The target is a DNA-binding protein from Actinomycetes.

Target sequence: MGSLNVGNLGEYLREQRRNAQLTLRQLADAAGVSNPYLSQIERGLRKPSAEILQQLAKALRISAETLYVQAGILDERSREEAEVRSAILSDPSITERQKQILLEIYDSFRRENGSSRTSGTKDDNNGSKPSG

Starting nanobody, numbered sequentially along its chain: QVQLVESGGGLVQSGDSLRLSCTASGRTISGFNFGWYRQAPGKRRELVADISSGGTTAYADSVKGRFTISRDNTKDTVYLQMNSLKPEDTAVYYCNALHISEIGDYWGKGTQVTVSS

Predicted complex (target, then binder):
Amino acid sequence: MGSLNVGNLGEYLREQRRNAQLTLRQLADAAGVSNPYLSQIERGLRKPSAEILQQLAKALRISAETLYVQAGILDERSREEAEVRSAILSDPSITERQKQILLEIYDSFRRENGSSRTSGTKDDNNGSKPSG
Amino acid sequence: QVQLVESGGGLVQSGDSLRLSCTASGRTISGFNFGWYRQAPGKRRELVADISSGGTTAYADSVKGRFTISRDNTKDTVYLQMNSLKPEDTAVYYCNALHISEIGDYWGKGTQVTVSS
């Protein structure tokens, strides 16, 4: 159902904006979009481009990959790999050389354990607390 | 502080028309985006129609061509004209207002629309 899929993304963005204590104008300004355009995104009437999603994620201080999954641009498994890589690269307590070694080890284990289609532990409806 | 009061709901037959009104008090409606939502028993609340402060409108696919949202800023009122009503339009209809410079939004208490076959 194409016309209603954008509603899930819009509701997610609205909740993230409210949690961040931002007005519609503040988020629109920070993301470089107009107020009506952002309102239409949040209400599910317009699907933003990947570029706009990056700007929104940056303004909300959340993962762009999460928004890509919500928007249907990125499958959840690819997001998980990107998050692991991002966490390693952003760690200030280890050197750049150590980061590269960790990434190589991670890639090696991913190849050893199969393909990018292997979904480690997937638990979509176990009822564990998502808000954390 | 804004209060929203919906009116115009009722019991009608399939094929009939109704006009809902949402009147705001406490502030003028300039600067507000308005939406009409509906919630049928046992279902999630869904957007029906949206109108921006500048008058740009948008509609859910299920009501396109049958419903028209409009606003009259001189009366601080937003309308939903509902034509060719169907039993599946039966729901409580809620008015929602969001000022573009505020974090939260305002909700009315809702008005019941019941469409019998």

Every structure and binding outcome here is computed rather than measured.

Q: Binder S101 hydrogen-bonds to target R25, while binder I103 lies against target R18, Q21, L22 and T23 and makes a backbone hydrogen bond with R17. Could you tell me whether S101→R with I103→L improves predicted affinity?

A: No, predicted affinity drops, and the starting design remains our template. The mutant has no reliable placement. Repulsion between the new arginine and target R25 is plausible, but neither change is tested alone.

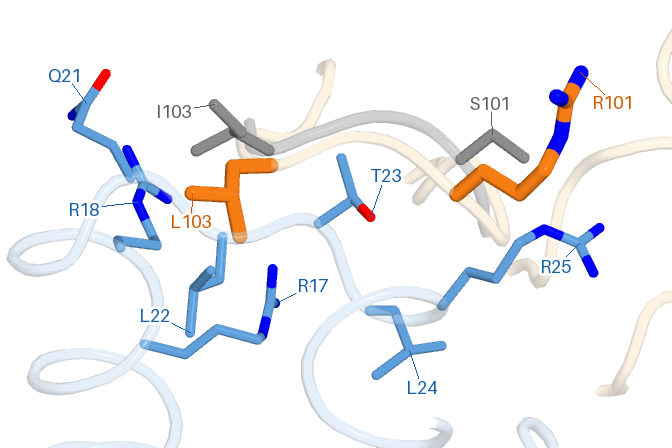
I103→L and S101→R overlaid on the template's pose near target Q21, T23 and R25, with old side chains gray, new ones orange and target residues blue. The close-ups each come from a single predicted structure, whose polar contacts are dashed; the text follows the consensus of the predictions, so the two can differ.

Q: Binder I100, in CDR3, touches target L24, R25 and N35 and pairs with the R25 backbone. How does I100→T alter recognition?

A: Predicted recognition improves, and this mutant becomes the template. T100 keeps the backbone pairing and adds hydrogen bonds with target T23, L24 and R25, so a smaller, polar residue may fit this pose better. Elsewhere, binder T56 meets target P36 and binder A58 leaves target L45.

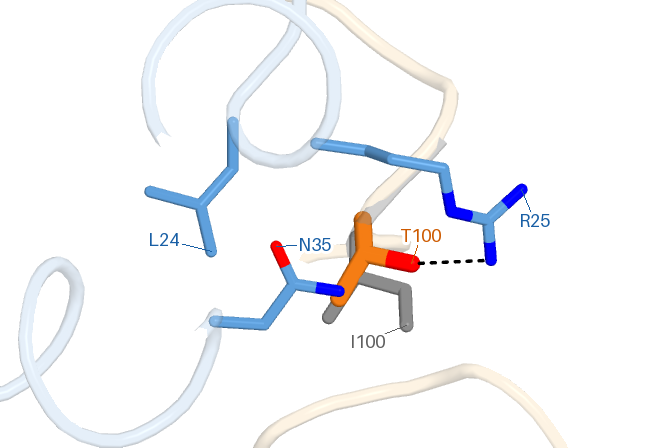
I100→T beside target L24, R25 and N35.

Q: Binder D105 forms a salt bridge with target R14. Is the D105→W mutant predicted to bind more strongly?

A: No, it is predicted to bind far more weakly, with no dependable pose. In this template, an uncharged ring apparently cannot replace the charge pair.

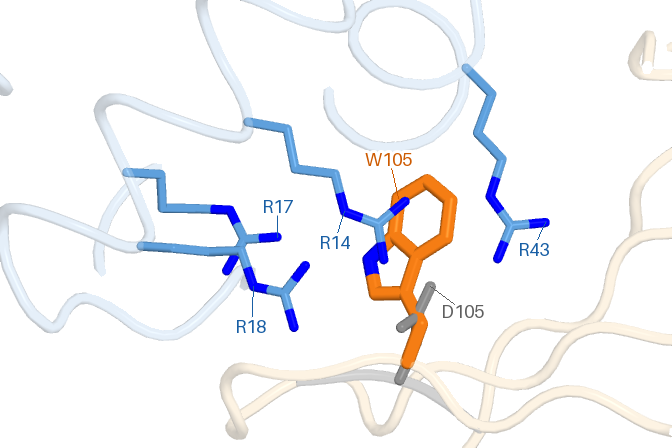
D105→W overlaid on the template's pose near target R14, R17, R18 and R43.

Q: Binder T57 grazes target Q40, and binder E102 grazes target R17, T23 and L24. Binder S101 and D105 bond to target R25 and R14, respectively. Do T57→V, S101→D, E102→W and D105→E compromise binding?

A: Yes, predicted binding suffers badly, and the template stays. No convincing complex emerges to show which change is responsible.

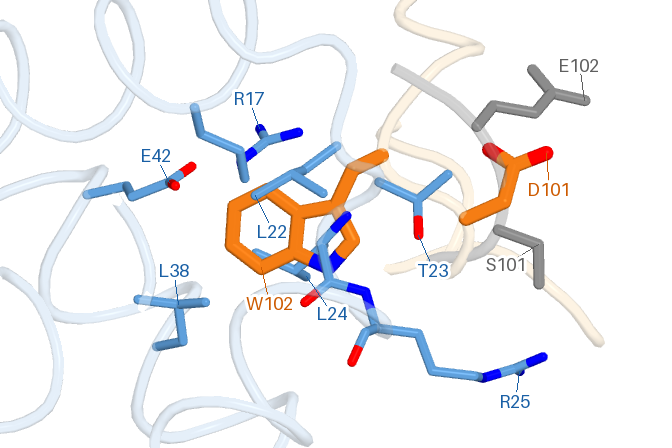
E102→W and S101→D overlaid on the template's pose near target R17, T23, L24 and R25.

Q: Binder D50, in CDR2, rests against target R43 in a salt bridge. Would you say D50→F improves affinity?

A: No, expected affinity drops sharply, and the binder's placement becomes uncertain. Removing the arginine's charge partner probably costs more than a ring repays in this template.

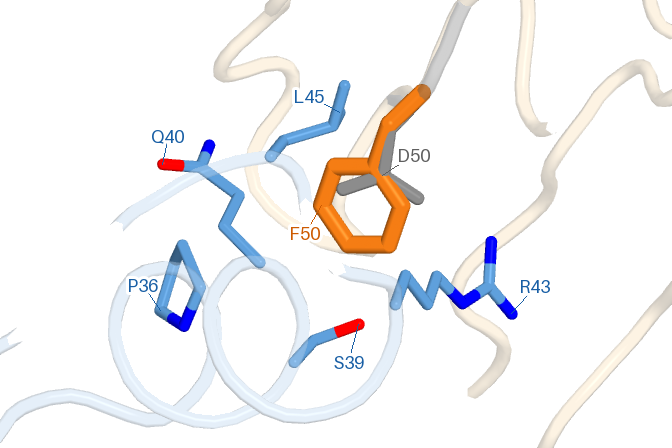
D50→F overlaid on the template's pose near target P36, S39, Q40 and R43.

Q: Binder I103 touches target R18, Q21 and T23, and binder D105 pairs with target R14. How do I103→L and D105→W alter recognition?

A: Modelled recognition worsens greatly, leaving no trustworthy pose. D105→W alone does likewise, so the leucine evidently offers no rescue.

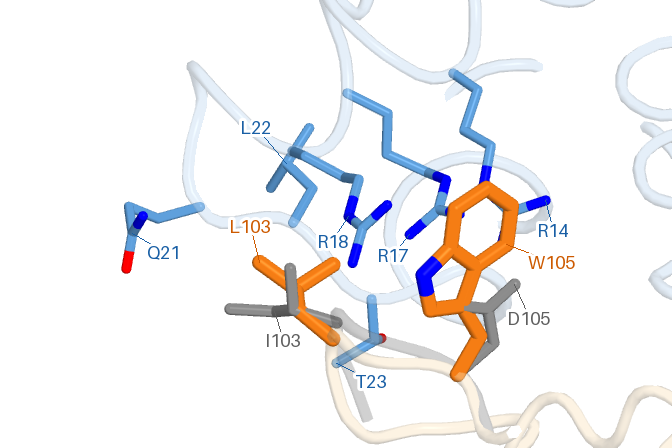
I103→L and D105→W overlaid on the template's pose near target R14, R18, Q21 and T23.

Q: Target R43 has a hydrogen bond with binder N96 and faint contact with binder F34. Is the mutant with F34→Y and N96→R predicted to bind more strongly?

A: No, far weaker binding is predicted, without a settled pose. Replacing a hydrogen-bond partner of R43 with another positive charge may be the trouble, though the tyrosine could contribute.

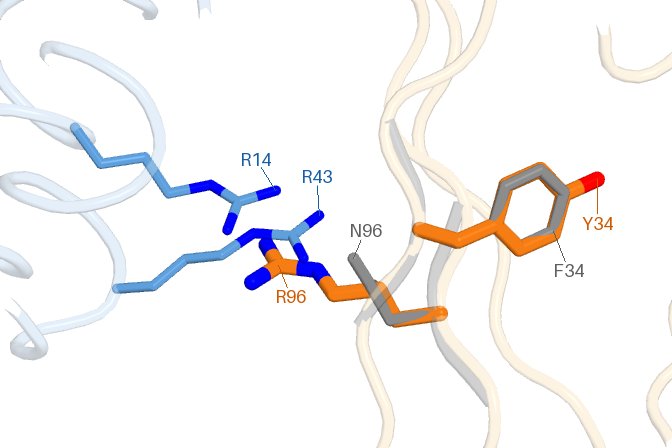
N96→R and F34→Y overlaid on the template's pose near target R14 and R43.

Q: Binder D50 pairs with target R43, binder L98 touches target L24, binder S101 bonds to target R25, and binder I103 meets target R18, Q21 and T23. Do D50→F, L98→E, S101→D and I103→L compromise binding?

A: No, they bring a large predicted improvement, and all four enter the template. F50 spreads across target P36, S39, Q40 and R43. E98 forms salt bridges with target R14 and R17, despite the like charge of target E42 nearby. D101 pairs with target R25, and L103 lies along target Q21, L22 and T23.

Since D50→F alone fares badly, context matters. Perhaps the new acids anchor the binder to the arginines, freeing position 50 to trade charge for surface contact.

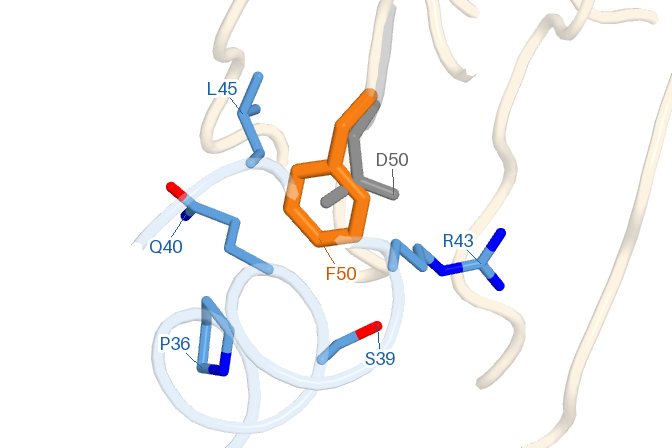
D50→F beside target P36, S39, Q40, R43 and L45.

Q: Binder S53, in CDR2, makes no lasting contact with the target. Can you tell me whether S53→D improves affinity?

A: No, predicted affinity is about steady, and the template keeps serine. The aspartate also finds no partner, which probably explains the indifference, although binder F50 loses target P36 and binder A58 loses target L45.

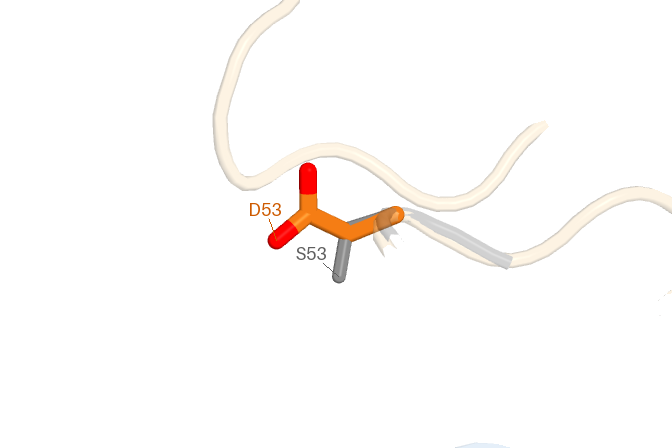
S53→D, with no target residue close enough to draw.

Q: Binder T56 touches target P36, and binder E102 brushes target T23. Binder E98 pairs with target R14 and R17, and binder D105 with target R14 and R18. How do T56→R, E98→L, E102→I and D105→E alter recognition?

A: Predicted recognition becomes much worse, and the mutant cannot be placed reliably. Losing the E98 salt bridges is a reasonable suspect, but the other changes may share the blame.

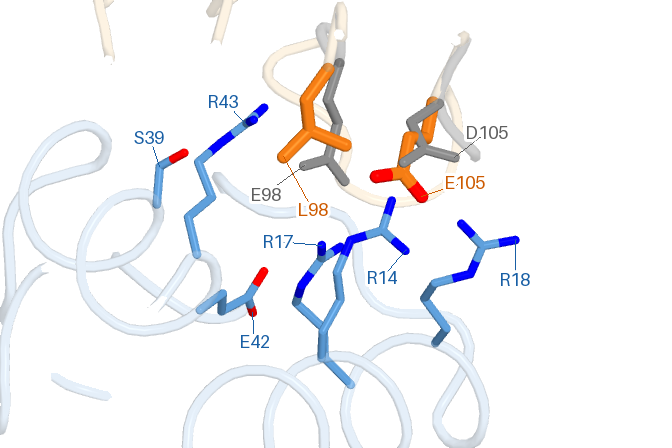
E98→L and D105→E overlaid on the template's pose near target R14, R17, R18 and E42.

Q: In CDR2, binder S52 sits against target P36 and binder Y59 skims target L45. Is the mutant with S52→I and Y59→W expected to bind more strongly?

A: No, it is expected to bind far more weakly. Both side chains grow, so crowding is possible, but there is no credible pose to check.

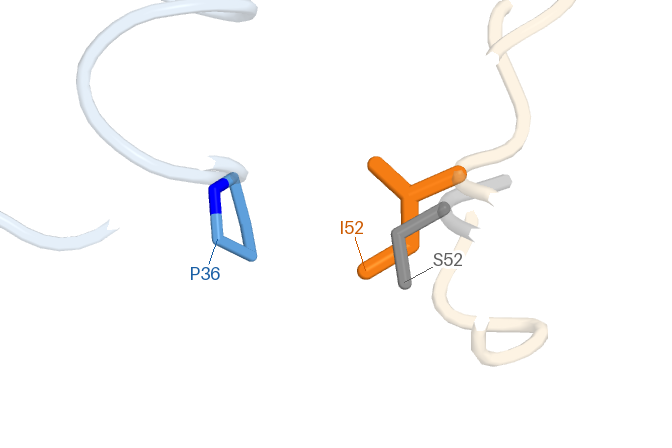
S52→I beside target P36.

Q: Binder T100 pairs with the backbone of target L24 and R25, touches L24 and makes a further hydrogen bond to R25. Binder D105 forms salt bridges with target R14 and R18. Do T100→V and D105→W compromise binding?

A: No, predicted binding improves, and both changes join the template. V100 keeps the backbone pairing and touches target N35, while W105 lies against target R14 and R43.

Aromatic rings can sit well against arginines. Tryptophan may be acceptable now because binder E98 supplies a nearby negative charge that the earlier template lacks, though neither change is isolated here.

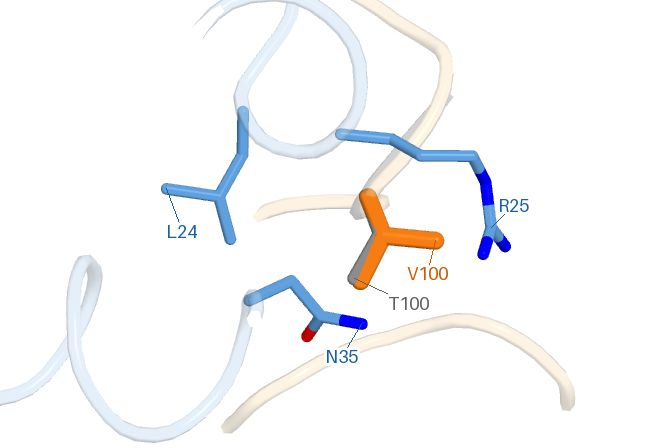
T100→V beside target L24, R25 and N35.

Q: Binder G35, in CDR1, only just reaches target R43, and binder S52 touches target P36. Might I ask whether G35→D with S52→L improves affinity?

A: No, computed affinity falls steeply. D35 gains a salt bridge with target R43, and L52 touches target P36 and S39. But the pose shifts: binder Y37 loses its hydrogen bond to R43, and binder F50 leaves P36 and S39. The added bulk seems to displace better contacts.

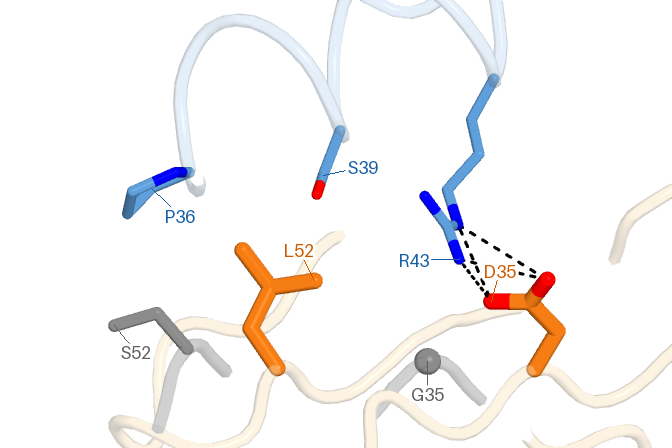
S52→L and G35→D beside target P36, S39 and R43.

Q: Binder F34 and G35 graze target R43, binder A58 grazes target Q40 and L45, and binder D101 pairs with target R25. How do F34→R, G35→K, A58→G and D101→N alter recognition?

A: Predicted recognition deteriorates severely, with no clear binding arrangement. Adding positive charges and removing an acid probably suits this arginine-rich surface poorly.

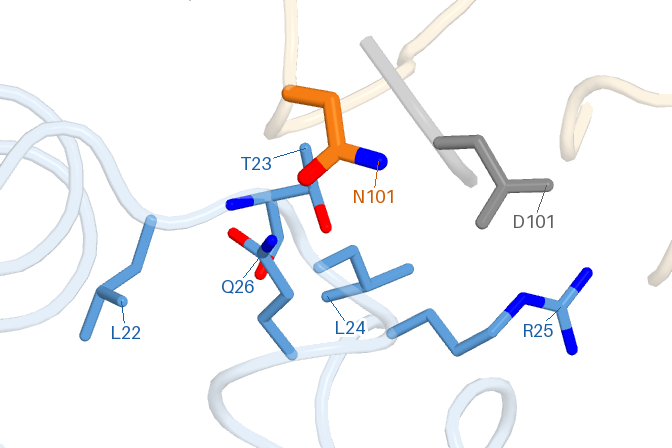
D101→N overlaid on the template's pose near target T23, L24, R25 and Q26.

Q: Binder V100 pairs with the backbone of target L24 and R25 and touches N35. Is the V100→I mutant predicted to bind more strongly?

A: No, predicted binding is comparable, and valine stays. I100 leans on target L24 and R25 instead of N35, while binder N33 gains a hydrogen bond to target S39 and binder T56 touches target P36. The backbone pairing survives and may matter more than the extra carbon.

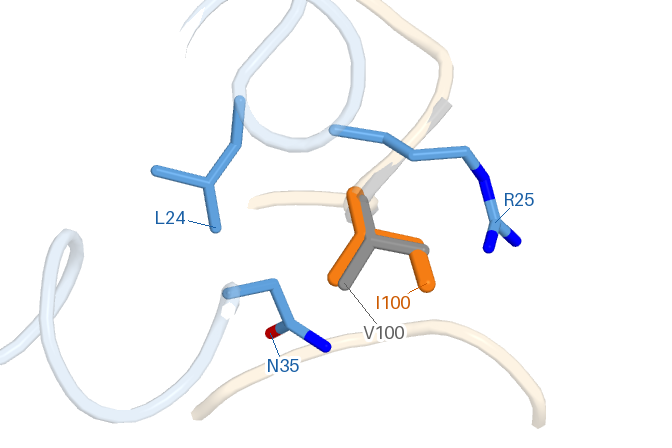
V100→I beside target L24, R25 and N35.

Q: Binder S52 touches target P36, and binder W105 rests on target R14 and R43. Do S52→Y and W105→E compromise binding relative to the template?

A: Yes, the predicted loss is large. Y52 still touches P36, and binder E105 and E98 form salt bridges with target R14 and R43, respectively. However, binder F50 loses target P36 and binder V100 loses target N35. The new charge pairs apparently cannot offset the missing tryptophan, the bulk at position 52, or both.

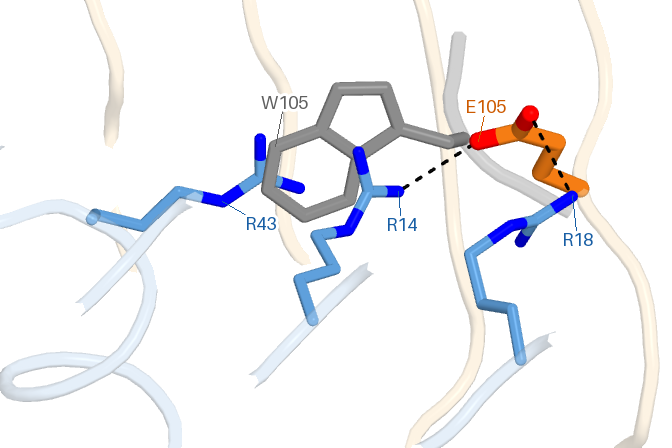
W105→E beside target R14, R18 and R43.

Q: Binder F34 and G35 brush target R43, binder N96 hydrogen-bonds to it, and binder E102 skims target T23. Could you say whether F34→Y, G35→E, N96→A and E102→R improve affinity?

A: No, predicted affinity drops a long way. Y34 and A96 make no lasting contact, and R102 still only skims T23. Binder E35 and E98 gain salt bridges with target R43, but that arginine loses its hydrogen bonds with binder Y37 and N96 and its contact with binder F50. Its existing partners seem to serve it better than extra acids.

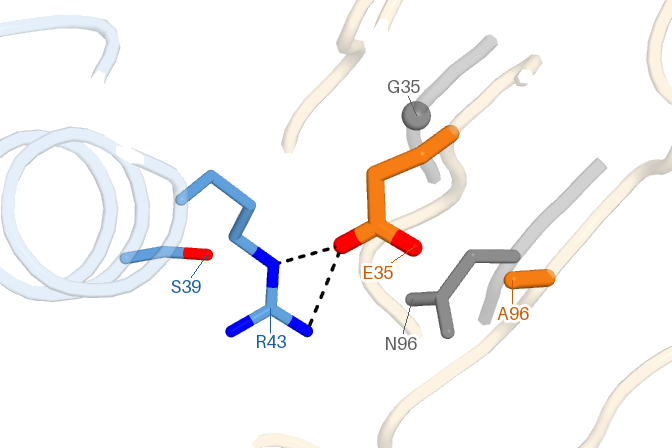
G35→E and N96→A beside target S39 and R43.

The best design overall carries D50→F, L98→E, I100→V, S101→D, I103→L and D105→W. It has a confidently modelled interface and is predicted to bind far better than the start.

Its sequence: QVQLVESGGGLVQSGDSLRLSCTASGRTISGFNFGWYRQAPGKRRELVAFISSGGTTAYADSVKGRFTISRDNTKDTVYLQMNSLKPEDTAVYYCNAEHVDELGWYWGKGTQVTVSS

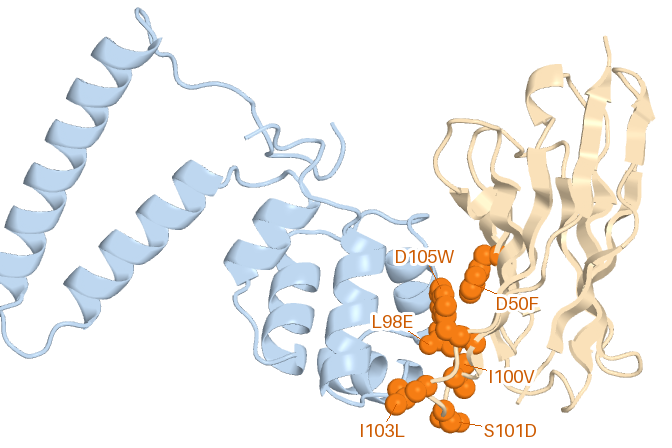
The whole final complex, with the target pale blue, the binder pale orange and side chains that differ from the start as orange spheres.

The predictions favor a binder that meets this target's arginines with well-placed acids and aromatic rings. In CDR3, that means E98 facing target R17, D101 facing target R25, and W105 against target R14 and R43. Binder position 100 pairs with the backbone of target L24 and R25 and accommodates valine, isoleucine or threonine, while aliphatic L103 covers target Q21 and T23.

Around target R43, the favored arrangement combines hydrogen bonds from binder Y37 and N96 with nonpolar contact from binder L47 and F50. The binder's small S52 fits beside target P36, and its framework R44 pairs with target E11.

The predictions discourage installing the rings at binder positions 50 and 105 without accompanying changes such as the CDR3 acids. Mutants that enlarge G35 or S52, replace N96, or bring positive charge toward the target's arginines also fare poorly, although each carries other changes too. Above all, they favor keeping the contacts around target R43 over trading them for another salt bridge.